A nanobody against an Hpt domain-containing protein

The surface this nanobody covers on its target, an Hpt domain-containing protein from Eubacteriales, is made of helices and their neighbouring loops. Aromatic and aliphatic side chains lie there alongside polar and charged ones. All structures and outcomes described here are computed predictions, and none has been verified by measurement.

Target sequence: MSLYKFYRAIDGDFEAACRRFYNENMLQKFLIRFLDEPCCAELNDALGRHDRDAAIKAVHTLTGQARSFGFIRLEKKSAALLQALRGNRDEEITELRYEVTAEYIGIVQAIRSLASELGIFM

Starting nanobody: QVQLVQSGGGLVQAGGSLRLSCAASVRIGSRWVVGWYRQAPGKQRELVADILSPRLIDYADSGKGRFTISRDNAKNTVYLQMNRLKPEDTAVYYCHAISYNDPDDQAWGQGTQVTVSS

This is the structural model for those sequences.
């Protein structure tokens, strides 16, 4: 129930994520582990100091994680940001940075709610 | 490529205890779920216990209260302590490891027989 509610809240692909991670128990553990992933913070740090290569590396990692977890909107937005970075399209980078960060924050908040419902205190 | 080498197991009378060990060939840390599954003849393989971190442990109902999973990072090894064993615990026990970074790259131990006589 909690995982179903979580994936509905983020408009994600629950069945694909569950197949990817073999069962709900495993997916649940890895979702909570995702809270410790630094790639979104690293992306924003790299963008703030204009380090394009570091930003590409961070967003490439984030895109892969989003794909594995079935975070459909995050995957699309982060993949677009990756292409904009590779193409040096500054206006797109600015817009997509905001969209990626907003989606990521929403996912993190949803995972924290899931963890709270499960009695896991971070 | 992670490789898992199991040890422990064997024949024990009902009420006895066994400790299973699972040593990994590479460093496994907070990005790995390691667990134990078991398979009795004619039955499907079922989860016994798994661990990601001390706060993220699951036990199957069949062993809850009797089995304890633990992890020794210094030895790169995961243990399953099985107490108050019953004949129904008789099965081949398999260690399993799956990585957060690449869940398709998972490994199984070779299996060890646990036989509990009445």
């Amino acid at each position: 129930m909690s995982l179903y509610k979580f994936y509905r809240a983020i408009d994600g692909d629950f069945e694909a994520a569950c197949r990817r991670f073999y069962n709900e128990n495993m997916l649940q553990k890895f979702l909570i582990r995702f809270l410790d992933e630094p790639c979104c913070a690293e992306l924003n740090d790299a963008l703030g100091r204009h380090d394009r290569d570091a930003a590409i590396k961070a967003v490439h990692t984030l895109t892969g994680q989003a794909r594995s977890f079935g975070f459909i909107r995050l995957e699309k937005k982060s993949a677009a940001l990756l292409q904009a970075l590779r193409g040096n399209r500054d206006e797109e980078i600015t817009e997509l940075r905001y969209e990626v960060t907003a989606e990521y924050i929403g996912i993190v908040q949803a995972i924290r709610s899931l963890a709270s419902e499960l009695g896991i205190f971070m | 490529q992670v490789q898992l080498v199991q040890s422990g197991g064997g024949l024990v009378q009902a009420g006895g205890s066994l400790r299973l060990s699972c040593a990994a060939s590479v460093r496994i840390g907070s990005r790995w779920v390691v667990g134990w599954y078991r398979q009795a003849p004619g039955k499907q393989r079922e989860l016994v216990a798994d661990i990601l971190s001390p706060r993220l442990i699951d036990y199957a109902d069949s062993g809850k209260g009797r089995f304890t999973i633990s992890r020794d990072n210094a030895k790169n090894t995961v243990y399953l302590q099985m107490n108050r064993l019953k004949p129904e615990d008789t099965a081949v026990y398999y260690c399993h490891a799956i990585s957060y970074n690449d869940p398709d790259d998972q490994a199984w131990g070779q299996g060890t027989q646990v036989t509990v006589s009445s």

Residues are numbered sequentially along each chain, without an antibody numbering scheme. Every mutation is in the binder, and each variant is compared with its parent, the best design up to that point.

The Y100→T variant, altered in CDR3, is predicted to bind more weakly than the starting design. The tyrosine rests against the target's F30, F34 and F69 and also meets R33 and E37. Threonine is probably too short to span this aromatic patch, and the variant has no reliably modelled pose. Y100 stays.

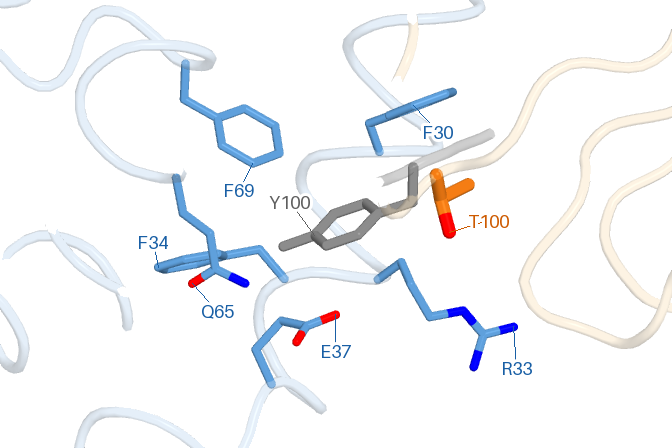
Y100→T beside target F30, R33, F34, E37, Q65 and F69, with the old side chain gray, the new one orange and the target's residues blue. The close-ups each come from a single predicted structure, whose polar contacts are dashed; the text goes by what most predictions agree on, which may be fewer bonds.

For R55→S in CDR2, the prediction is a loss of affinity. The arginine donates a hydrogen bond to the backbone of target F121, near the end of that chain. Serine presumably cannot reach so far, although the variant's placement is too uncertain to confirm this. R55 is kept.

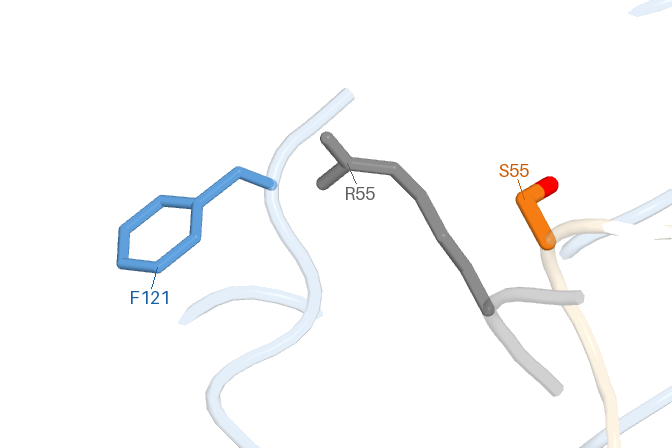
R55→S with target F121.

With S30→N in CDR1, the modelled complex strengthens. Serine and asparagine make the same backbone hydrogen bond to target R33, so the contacts do not explain the gain. This variant becomes the parent.

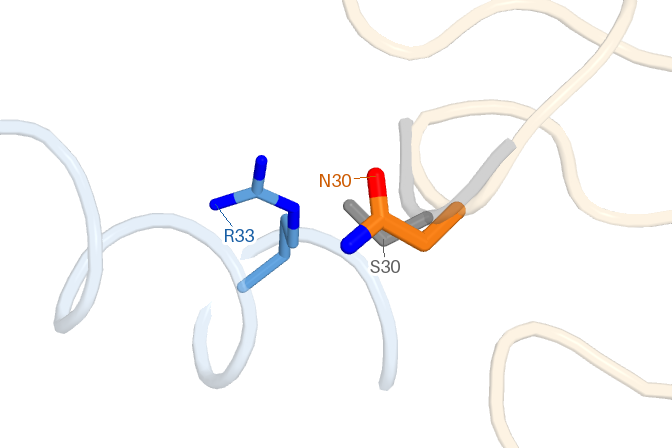
S30→N with target R33.

Modelling places V33→W, also in CDR1, far below the parent. The valine sits against target M26, K29 and F30, and the tryptophan variant finds no dependable pose. The much larger side chain may be hard to accommodate among its present neighbours at the interface. The parent is unchanged.

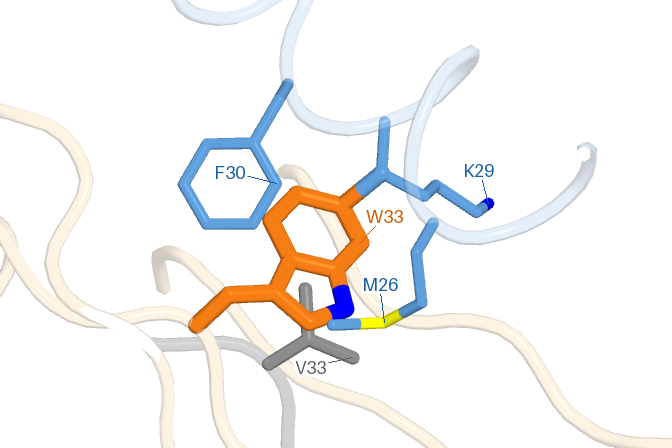
V33→W with target M26, K29 and F30.

The variant combining R55→N and Y100→R loses much of the parent's predicted strength. It removes both the arginine that reaches the backbone of target F121 and the ring that lies on target F30 and F69. No trustworthy pose emerges, and this variant alone cannot divide the loss between the two. Neither mutation is kept.

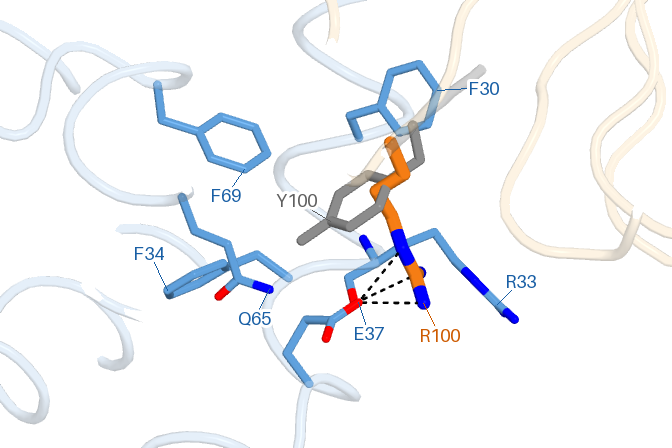
Y100→R, one of the two mutations, with target F30, R33, F34, E37, Q65 and F69.

N30→D probably makes no real difference to computed affinity. Aspartate preserves the backbone hydrogen bond to target R33 and adds a salt bridge to the same residue. An exposed ion pair often repays little more than the cost of displacing its water, which may be the case here. N30 remains.

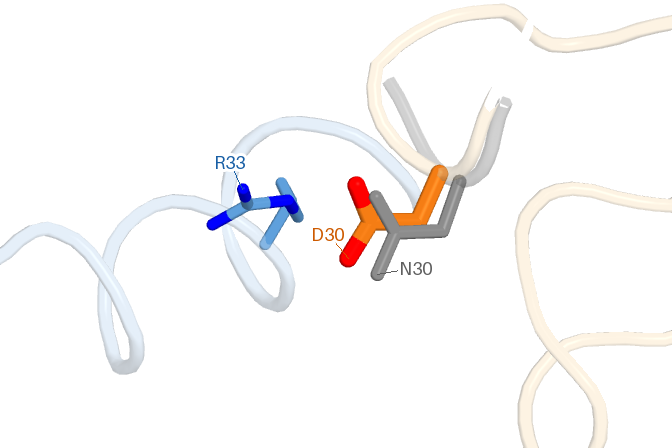
N30→D with target R33.

Owing to Y100→R alone, the predicted complex weakens greatly. Arginine could in principle pair with target E37, but it replaces an aromatic ring with a flexible cation beside the target's phenylalanines and positively charged R33. The pose is again uncertain. This mutation is enough for a large loss without any change at binder position 55, and it is discarded.

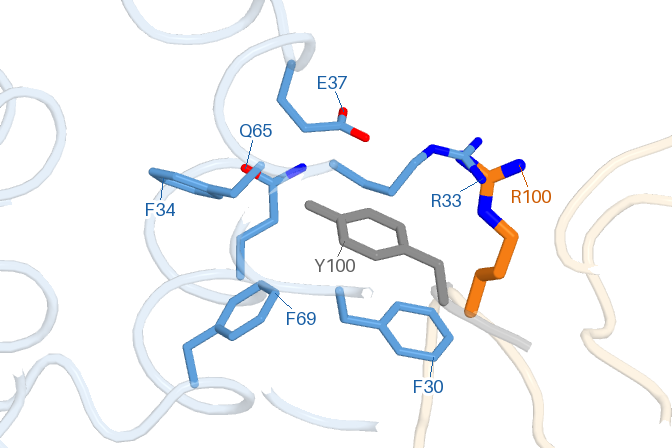
Y100→R as a single mutation, with target F30, R33, F34, E37, Q65 and F69.

The model ranks I98→V, in CDR3, above the parent. The isoleucine touches target M26 and F30, while valine, one carbon smaller, touches both and Y22 as well. Binder P103 also gains a backbone hydrogen bond to target Y22, and binder Q106 settles against that residue. The smaller side chain seems to let the loop sit closer. V98 joins N30 in the new parent.

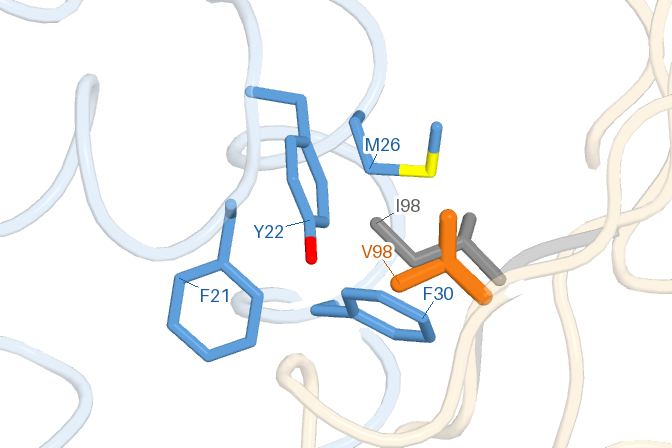
I98→V with target F21, Y22, M26 and F30.

The P103→M variant is expected to bind far more weakly than its parent. This CDR3 proline lies against target R20 and F21 and makes the backbone hydrogen bond to Y22. Methionine is also hydrophobic, but it is longer and does not restrain the backbone, so it may upset the loop's fit. No convincing pose is found, and P103 stays.

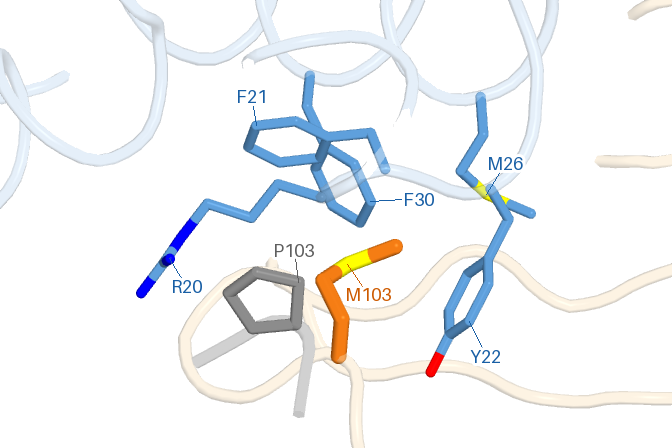
P103→M with target R20, F21, Y22, M26 and F30.

For N101→P, also in CDR3, the likely result is no real change in predicted affinity. The asparagine has no consistent contact, whereas proline touches target Q65. Binder Y100 gains packing and a hydrogen bond with Q65, and binder D58 meets target N25. In exchange, binder D50 loses its hydrogen bond to N25, and binder D102 and D104 lose their salt bridges to target R20. The changes appear to cancel, and the parent stands.

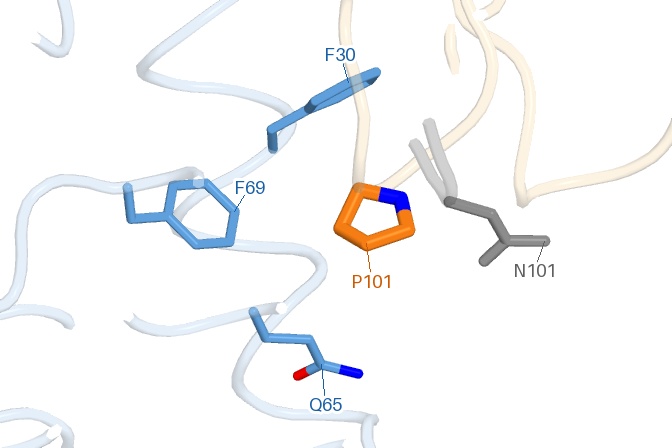
N101→P with target F30, Q65 and F69.

With V33→W and Y100→F together, the modelled complex strengthens greatly. Tryptophan keeps the valine's contacts with target M26 and F30 and trades K29 for N23. Phenylalanine covers the same residues as tyrosine did, which suggests that the ring matters more than the hydroxyl. The framework now takes part: binder Y37 hydrogen-bonds to target N23, and L47 rests on target N25, as does D50 of CDR2. Binder N30 loses its backbone bond to target R33.

The same tryptophan fares very poorly in the earlier parent with I98 and Y100, so its effect evidently depends on context. F100, V98 or both may permit a seating that accommodates it. Y100→F is not tested alone, and the credit belongs to the pair, which is carried forward.

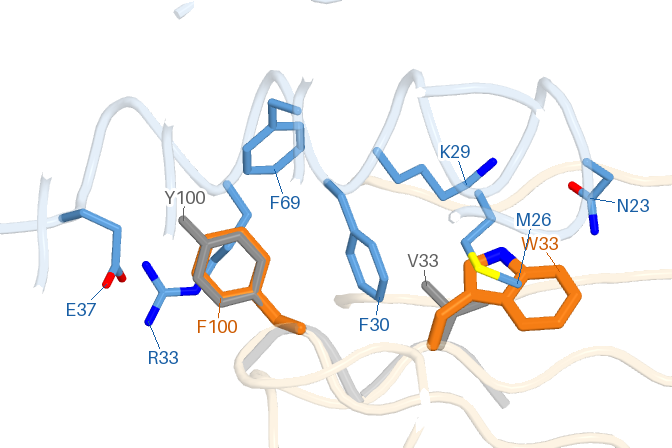
V33→W and Y100→F with target N23, M26, K29, F30, R33, E37 and F69.

Computation puts L52→I, in CDR2, far below this new parent. Leucine contacts target K29, F30 and R33, but isoleucine retains only K29. Binder Y37 and L47 lose their contacts, and binder R31 no longer lies against target R33. A restored bond from binder N30 to R33, a salt bridge from binder R55 to target D36 and a contact from binder F100 to target Q65 do not compensate. The two side chains are isomers, so branching nearer the backbone probably spoils the fit. L52 is retained.

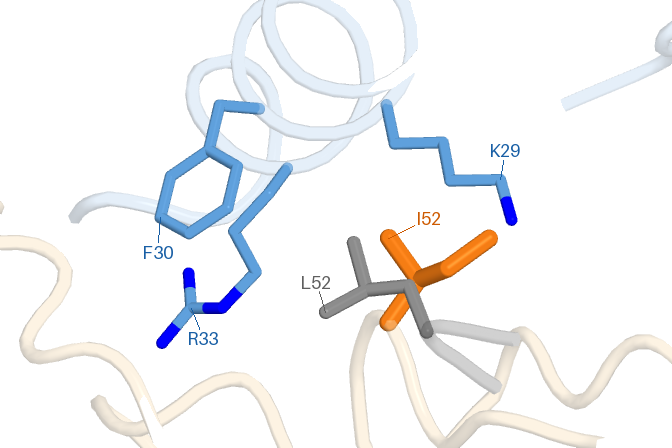
L52→I with target K29, F30 and R33.

The variant carrying L56→P and P103→S loses predicted strength against the parent. In CDR2, the leucine lies on target K29, I32 and I120, while proline makes no lasting contact. Serine at 103 still touches target R20 and F21 but hydrogen-bonds to S68 in place of Y22. The binder shifts, bringing its S53 and P54 to target R33, and P54 to D36, while its R31 packing and the Y37 and L47 contacts are lost. Either mutation could be responsible, and both are dropped.

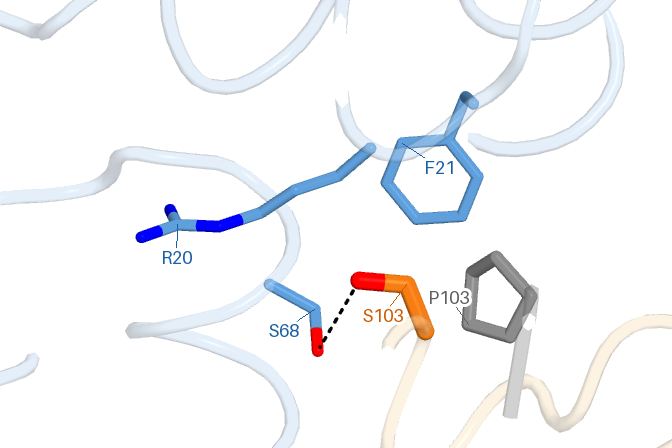
P103→S, one of the two mutations, with target R20, F21 and S68.

S99→G in CDR3 is expected to leave affinity much as it is. Both residues only graze target F30, so the side chain probably contributes little. The salt bridge from binder D104 to target R20 disappears without evident cost. The parent keeps S99.

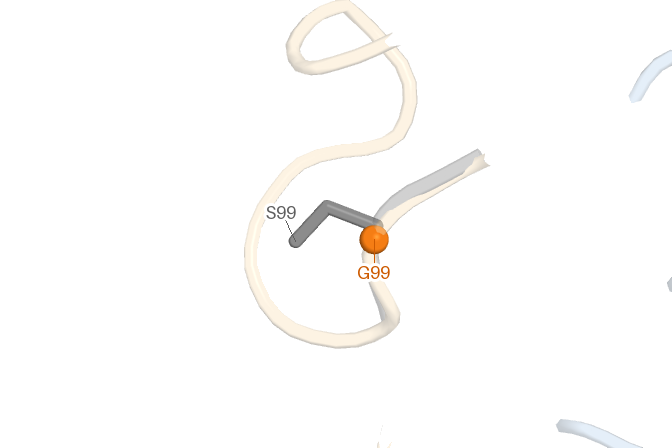
S99→G, with no target residue close enough to be drawn.

Owing to D50→T in CDR2, the computed complex weakens. Threonine preserves the aspartate's packing and hydrogen bond with target N25 but cannot form its salt bridge to K29. Binder W33 and D58 gain hydrogen bonds to N25, while binder L47 loses touch with it. The missing charge is a plausible cause, and D50 stays.

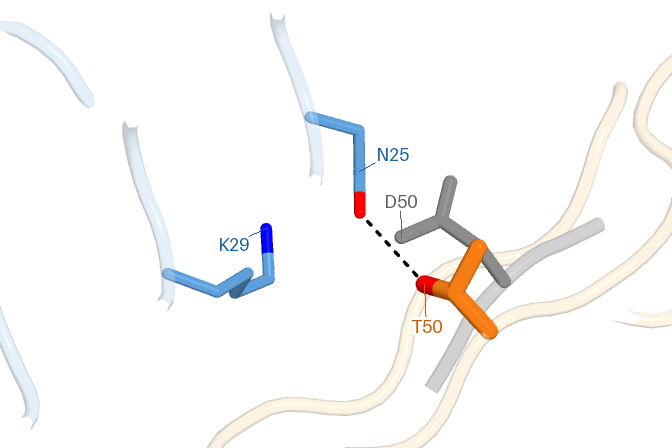
D50→T with target N25 and K29.

The model places D50→N below the parent. Asparagine has nearly the shape of aspartate and hydrogen-bonds to both target N25 and K29, but the salt bridge is gone, as is the packing of binder residues 50 and 47 on N25. New contacts from binder W33 to K29 and from binder D58 to N25 do not make up the difference. Both neutral replacements thus point to the value of a negative charge here, and D50 is kept.

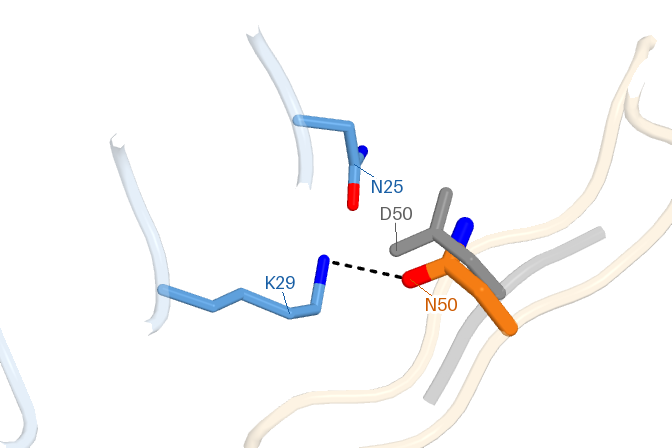
D50→N with target N25 and K29.

The best design overall carries S30→N, V33→W, I98→V and Y100→F. It has a confidently modelled interface and is predicted to bind far better than the starting nanobody.

Final nanobody: QVQLVQSGGGLVQAGGSLRLSCAASVRIGNRWWVGWYRQAPGKQRELVADILSPRLIDYADSGKGRFTISRDNAKNTVYLQMNRLKPEDTAVYYCHAVSFNDPDDQAWGQGTQVTVSS

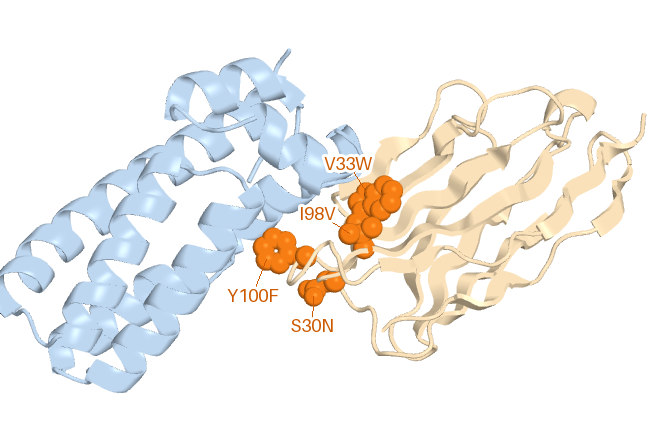
The final complex, with the target pale blue, the binder pale orange and the side chains that differ from the start shown as orange spheres.

The predictions favor a binder that fits closely over the target's hydrophobic patch around M26 and F30. Binder position 100 wants an aromatic ring against target F30, F34 and F69, and position 98 does better with valine than isoleucine. Tryptophan at 33 is favored in the company of F100 and V98, where the framework's Y37 and L47 also reach target N23 and N25. Leucine suits position 52 and proline 103, and L56 covers target I32 and I120, though its contribution is not isolated.

Among the binder's polar positions, the predictions favor aspartate at 50 facing target K29, arginine at 55 reaching the backbone of target F121, and asparagine or aspartate at 30. Positions 99 and 101 tolerate the changes tried, and additional salt bridges to target R20 or R33 appear to matter little. The changes to avoid are a small or positively charged residue at 100, isoleucine at 52, methionine at 103, serine at 55, a neutral residue at 50, and tryptophan at 33 without its accompanying mutations.